Engineer: The target is a DUF5069 domain-containing protein from Verrucomicrobiota: MKTPISAYEKTQGMIYFARMLDKIRKHAAGELRNDFTENLGRGFDMRCANLLRVPYNTIRERTLEGGSDEEILQWCFENGRELNEGDVHVWNEFLRKTGWQDGTTERLTERKVESGLANCDEIQTMAEYFEYDEGRKSYE

The starting minibinder is: MSKNDKTVLDVLIELLEEYENDPKFWEFFQERFEAMLETDDPEAVENLTEEEEEEIEEEIKEEFENI

The predicted pose of the binder on its target:
Amino acid sequence: MKTPISAYEKTQGMIYFARMLDKIRKHAAGELRNDFTENLGRGFDMRCANLLRVPYNTIRERTLEGGSDEEILQWCFENGRELNEGDVHVWNEFLRKTGWQDGTTERLTERKVESGLANCDEIQTMAEYFEYDEGRKSYE
Amino acid sequence: MSKNDKTVLDVLIELLEEYENDPKFWEFFQERFEAMLETDDPEAVENLTEEEEEEIEEEIKEEFENI
Repeated sequence: MKTPISAYEKTQGMIYFARMLDKIRKHAAGELRNDFTENLGRGFDMRCANLLRVPYNTIRERTLEGGSDEEILQWCFENGRELNEGDVHVWNEFLRKTGWQDGTTERLTERKVESGLANCDEIQTMAEYFEYDEGRKSYE
Repeated sequence: MSKNDKTVLDVLIELLEEYENDPKFWEFFQERFEAMLETDDPEAVENLTEEEEEEIEEEIKEEFENI
């Protein structure tokens, strides 16, 4: 069973979108680690879909028809809302900072405890937590 | 007045940079951004004139300072 690619992977400058599609593809192939399945279309997936003004399940269906991440993002622009550079910048900052001294910090702290990362001060955001929990980064 | 290519979101990100490392502004920013994500209001993403940009920036700063 596999973890998704990093939330930091970019599609035309937009982070997270590639991870959302990767989760869709891995889940359809029966390869996605089970703990990710409950949250498909929720959290950042939901927010990403809402930014694009395309329902998550519509993005899922389009993704499973094939094509590159770039083709699917362009399809989302055509079928929802086209994002300008500012929209992408705002999304990237929102994604990168969520968990830092905000309403999500409590959940981040709970996740760090569950994963044995409570003492890892480098993890201040949800996106950084993913990097450690999924093994792209290591804490001693 | 001629529209530019900035929206309310562009104003918010400029203010986030101005208030960098202020967790109160960061949480305020999140609230506004998440509300925009959930609305179907087409005006939430319209391009602004320079005058509208200044007015909105001042309105947002005032709202933040009254928290």

Analyst: All structures and changes in binding here are computed rather than measured.

Engineer: True or false: a binder with tyrosine in place of Glu34, leucine in place of Glu38 and glutamate in place of Val45 would outperform the parent sequence.

Analyst: False; it is predicted to underperform badly, with no reliable pose. Glu34 forms a salt bridge with target Arg47 and rests on Phe94, where tyrosine may be too bulky. Disturbing Val45's contact with target Arg81 could also contribute.

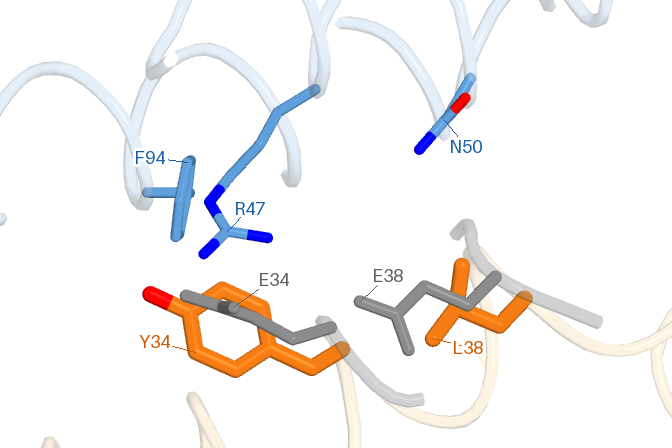
Tyr34 and Leu38 near target Arg47, Asn50 and Phe94, with old side chains gray, new ones orange and target residues blue. These views use one predicted model apiece and draw its polar contacts as dashes; the text follows the consensus of the predictions, so the two can differ.

Engineer: Aspartate in place of Glu27, arginine in place of Met36, isoleucine in place of Val45: keep or toss?

Analyst: Toss; predicted binding worsens sharply, and the pose is uncertain. Met36's backbone hydrogen-bonds to target Arg53, so arginine there might bring like charges together.

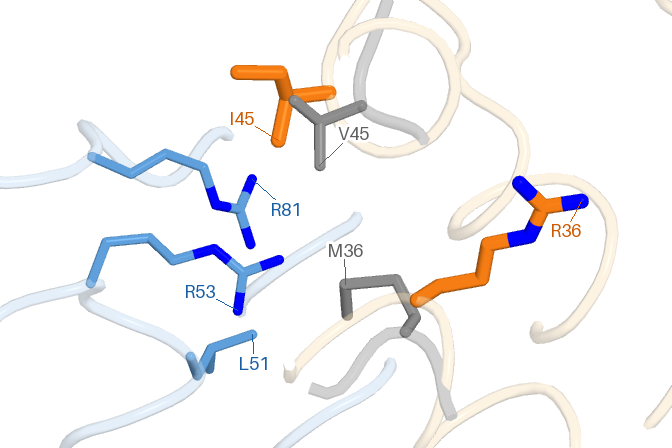
Ile45 and Arg36 overlaid on the parent pose, near target Leu51, Arg53 and Arg81.

Engineer: True or false: tyrosine in place of both Trp26 and Glu27, with glutamine in place of Glu34, would favor binding.

Analyst: False; modelled binding is strongly disfavored, without a dependable pose. Trp26 lies against target Phe94, Lys97 and Trp100 and hydrogen-bonds to Asp102 and Trp100's backbone. Tyrosine may not reproduce that fit, though the other mutations could share the blame.

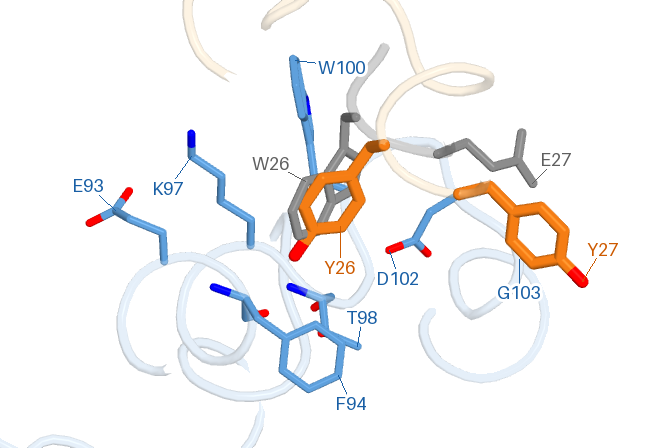
Tyr26 and Tyr27 near target Phe94, Lys97, Trp100 and Asp102.

Engineer: Thinking about aspartate in place of Lys3, serine in place of Asn4 and glycine in place of Asn21. Worth it?

Analyst: Probably not; binding is predicted to fall steeply, leaving no clear pose. Of these loop residues, only Asn21 even grazes the target, at Trp100, so contacts don't explain it.

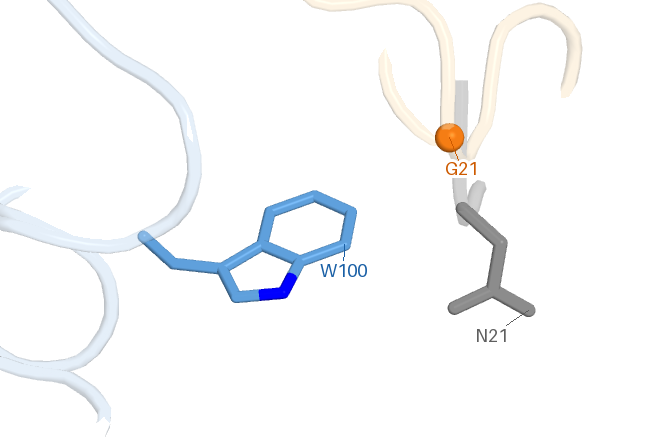
Glycine in place of Asn21, near target Trp100.

Engineer: Does a variant with glutamine in place of Asn21, lysine in place of Phe29 and tyrosine in place of Phe33 hold on more tightly?

Analyst: Seemingly not; its predicted grip loosens greatly, with no trustworthy pose. Phe29 skims target Val90, and binder Phe33 occupies the hydrophobic patch around it, where a charge and a hydroxyl are probably unwelcome.

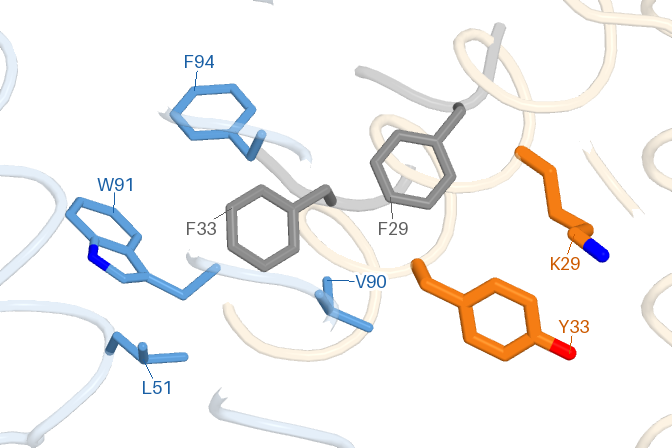
Tyr33 and Lys29 overlaid on the parent pose, near target Leu51, Val90, Trp91 and Phe94.

Engineer: Would arginine in place of Trp26 and asparagine in place of Glu38 keep, gain or lose binding?

Analyst: A large loss is expected, and no convincing pose emerges. Glu38 has no lasting contact, so suspicion falls on position 26. Arginine removes the ring lying against target Phe94 and Trp100 and may put a positive charge beside target Lys97.

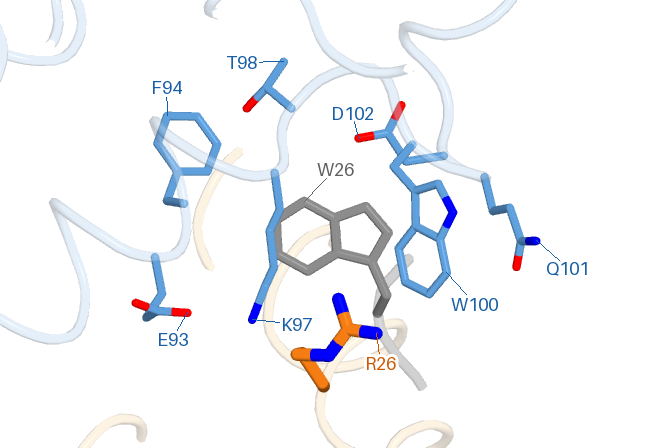
Arginine in place of Trp26, near target Phe94, Lys97, Trp100 and Asp102.

Engineer: True or false: arginine in place of Glu14, glycine in place of Asn21 and isoleucine in place of Glu31 would beat the parent sequence.

Analyst: False; the variant is predicted to underperform. Position 21 still brushes target Trp100, and the others make no lasting contact before or after, leaving the cause unclear.

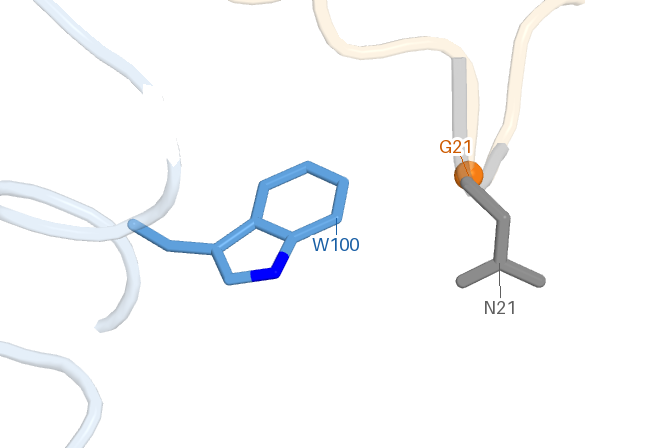
The binder's new Gly21 beside target Trp100.

Engineer: Asparagine in place of Thr7, serine in place of Glu27 and valine in place of Phe33: keep or toss?

Analyst: Toss; modelled binding worsens. Phe33 nestles against target Leu51, Val90, Trp91 and Phe94, whereas the smaller valine reaches only Val90 and Phe94. Binder Pro23 and Trp26 also lose packing, and a new hydrogen bond from Asn7 to target Asp87 apparently cannot compensate.

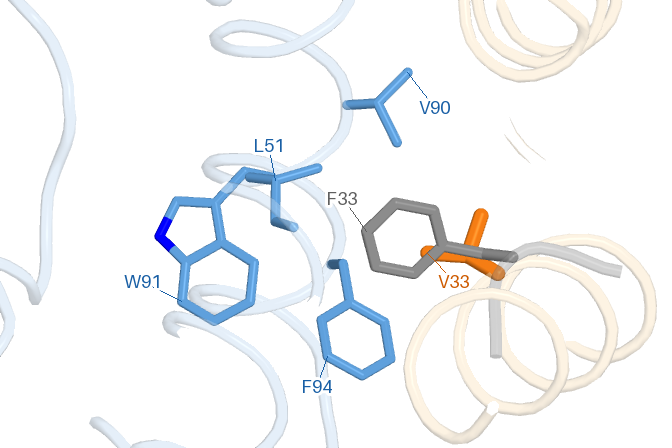
Valine in place of Phe33, near target Leu51, Val90, Trp91 and Phe94.

Engineer: True or false: asparagine in place of Asp5, aspartate in place of Glu17 and tyrosine in place of Val45 would favor binding.

Analyst: True, by prediction, and this variant becomes the parent sequence. Tyr45 keeps valine's contact with target Arg81 and adds packing and a hydrogen bond with Arg53. A ring bearing a hydroxyl plausibly suits these arginines, though the other mutations, both at glancing contacts, could contribute.

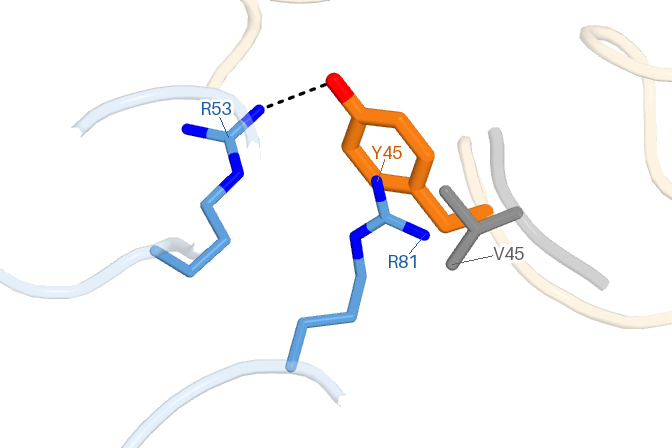
Tyrosine in place of Val45, near target Arg53 and Arg81.

Engineer: Thinking about tyrosine in place of Leu9, leucine in place of Glu34 and glutamate in place of Pro42. Worth it?

Analyst: Probably not; computed binding falls. Tyr9 retains target Val90 and adds Asp87, while Leu34 trades the salt bridge with target Arg47 for packing. Position 42 stays out of steady contact, and no single cause stands out.

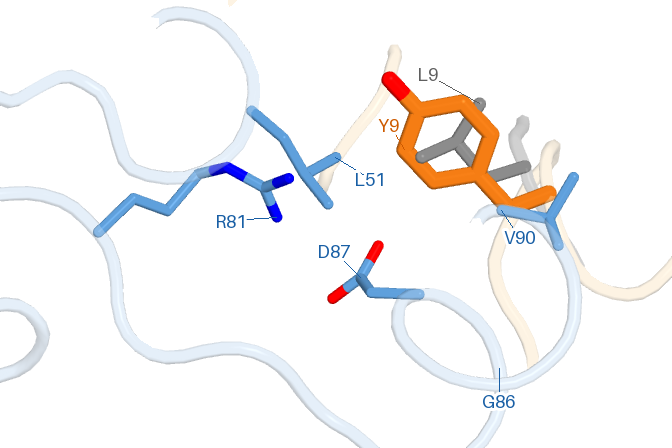
Tyrosine in place of Leu9, near target Asp87 and Val90.

Engineer: Does the binder hold tighter with only tyrosine in place of Leu9 and leucine in place of Glu34?

Analyst: Seemingly not; its modelled grip loosens, so the loss doesn't require Glu42. Tyr9 still meets target Val90, but binder Tyr45 stops packing against target Arg53.

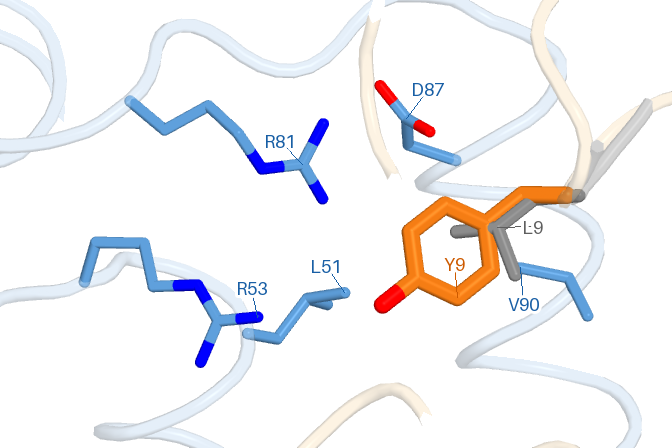
Tyrosine in place of Leu9, near target Arg53, Arg81 and Val90.

Engineer: Would tyrosine in place of Leu9 with lysine in place of Glu27 keep, gain or lose binding?

Analyst: It is expected to lose binding. Lys27 still meets target Asp102, and Tyr9 adds target Leu51 and Arg81. Binder Glu46 gains salt bridges, but Phe33 loses target Leu51 and two backbone hydrogen bonds to target Arg53 disappear, suggesting the bulkier ring displaces its neighbors.

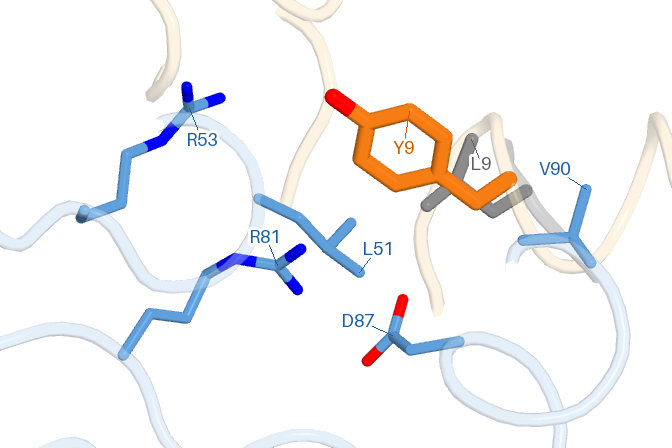
Tyrosine in place of Leu9, near target Leu51, Arg53 and Arg81.

Engineer: True or false: leucine in place of Phe29 and phenylalanine in place of Leu37 would outperform the parent sequence.

Analyst: False; predicted binding is far weaker, with no settled pose. Phe29 rests on target Val90, while Leu37 fits among target Arg47, Asn50 and Leu51, where a ring may be too large.

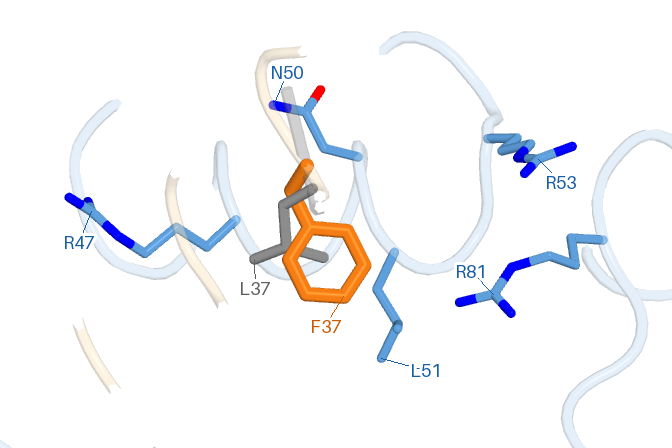
Phenylalanine in place of Leu37, near target Arg47, Asn50 and Leu51.

Engineer: Glycine in place of Ile13 and leucine in place of Glu34: keep or toss?

Analyst: Keep; predicted binding improves, making this the parent sequence. Gly13 gives up most of isoleucine's contact with target His89, Val90 and Glu93, perhaps making room for binder Asp17, which now hydrogen-bonds to His89. Leu34 lies against target Arg47 and Phe94. Some packing is lost elsewhere, and neither mutation can be credited alone.

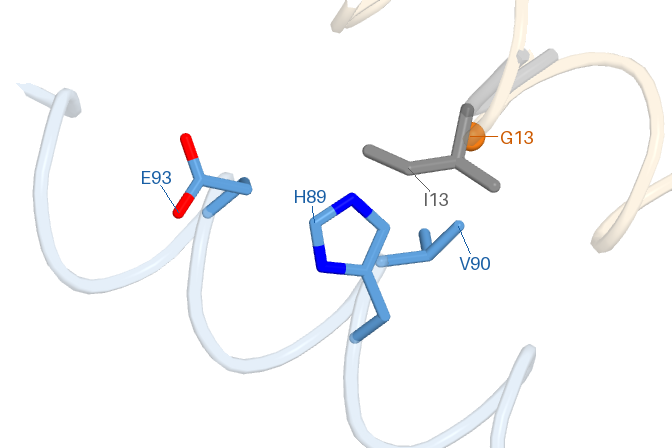
Glycine in place of Ile13, near target His89, Val90 and Glu93.

Engineer: True or false: tyrosine in place of Leu9 and lysine in place of Arg32 would favor binding.

Analyst: False; computed binding declines. Tyr9 presses on target Leu51 and Arg81, which leucine only skims. Binder Tyr45 loses its packing with Arg81, and Thr39 its bond to target Arg53, again suggesting crowding. Position 32 makes no lasting contact.

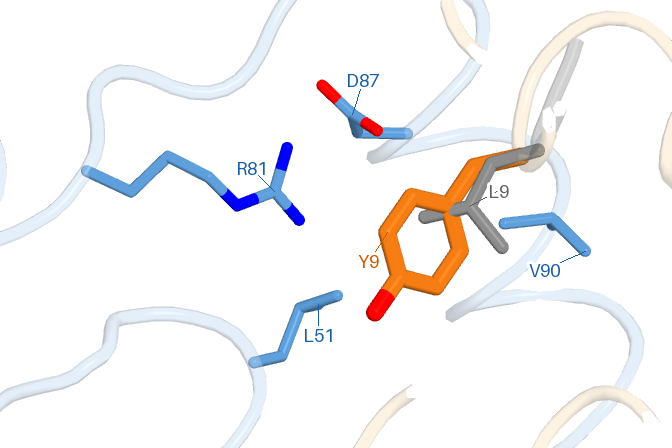
Tyrosine in place of Leu9, near target Leu51 and Arg81.

Engineer: Thinking about glutamate in place of both Ser2 and Pro42. Worth it?

Analyst: Not for binding; little change is expected, so the parent sequence stays. Neither loop position steadily engages the target, before or after.

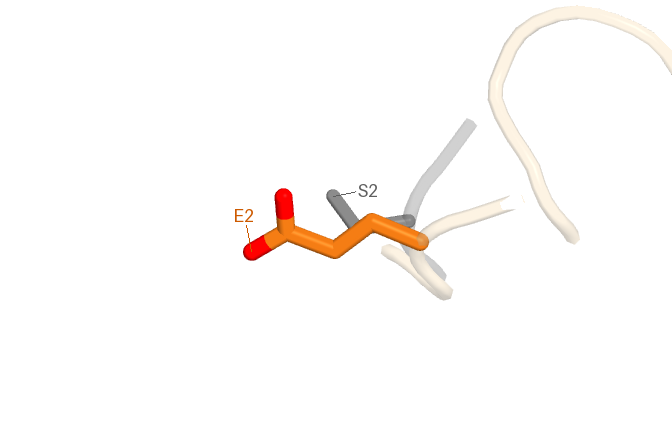
Glutamate in place of Ser2, with no target residue nearby.

Engineer: Do lysine in place of Glu27, leucine in place of Phe33 and serine in place of Ile56 tighten the hold?

Analyst: Seemingly not; the predicted grip loosens greatly. Leu33 misses target Trp91, and binder Leu37 shifts toward it, losing its backbone bond to target Arg53, as does Thr39. Lys27 stays peripheral, and Ser56, though not in steady contact, might destabilize the binder's fold.

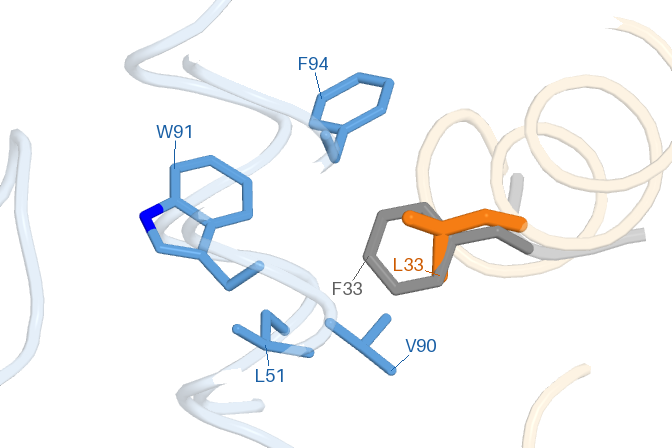
Leucine in place of Phe33, near target Val90, Trp91 and Phe94.

Engineer: Would tryptophan in place of Gln30 and asparagine in place of Phe33 keep, gain or lose binding?

Analyst: A large loss is predicted. Trp30 still touches target Phe94 and Asp102 but lacks glutamine's hydrogen bond to Asp102. Small, polar Asn33 leaves the hydrophobic patch altogether.

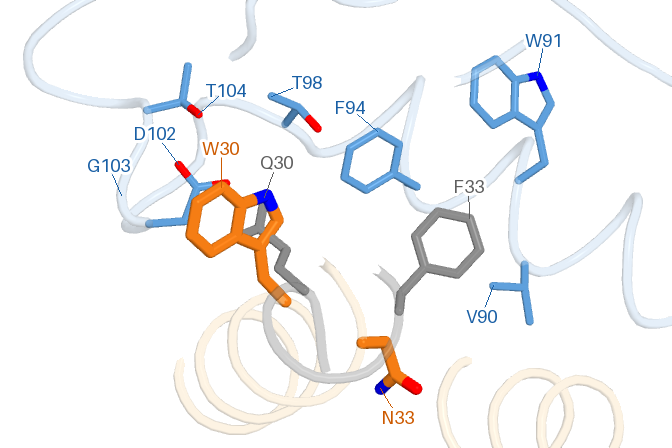
Trp30 and Asn33 near target Val90, Trp91, Phe94 and Asp102.

Engineer: Which design comes out best?

Analyst: The one carrying Asn5, Gly13, Asp17, Leu34 and Tyr45, predicted to bind far better than the start, with a confidently modelled interface: MSKNNKTVLDVLGELLDEYENDPKFWEFFQERFLAMLETDDPEAYENLTEEEEEEIEEEIKEEFENI

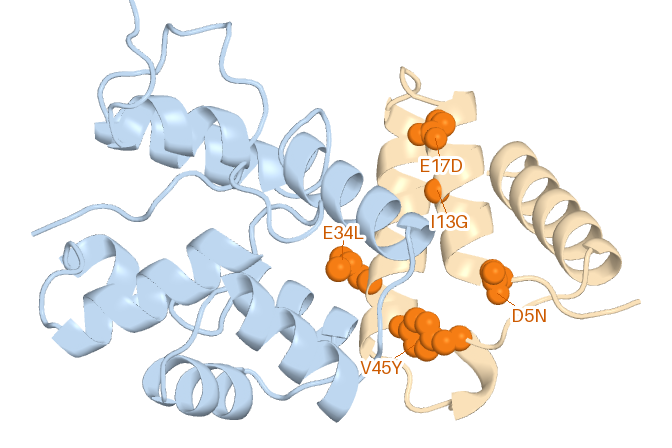
The final complex, target pale blue and binder pale orange, with mutated side chains as orange spheres.

Engineer: What does this target want from a binder?

Analyst: The predictions favor a helix presenting Trp26 to target Phe94, Lys97 and Trp100, and Phe33 to target Val90, Trp91 and Phe94. Alongside them, Gln30 hydrogen-bonds to target Asp102, and leucines at 34 and 37 meet target Arg47. Target Arg53 hydrogen-bonds to the binder's backbone at positions 36, 37 and 39. Tyr45 against target Arg53 and Arg81 looks useful, as does Gly13 with Asp17 near target His89, though none appears as a lone mutation.

The predictions disfavor variants that replace Trp26, make position 33 smaller or more polar, or put bulky rings at 9 or 37.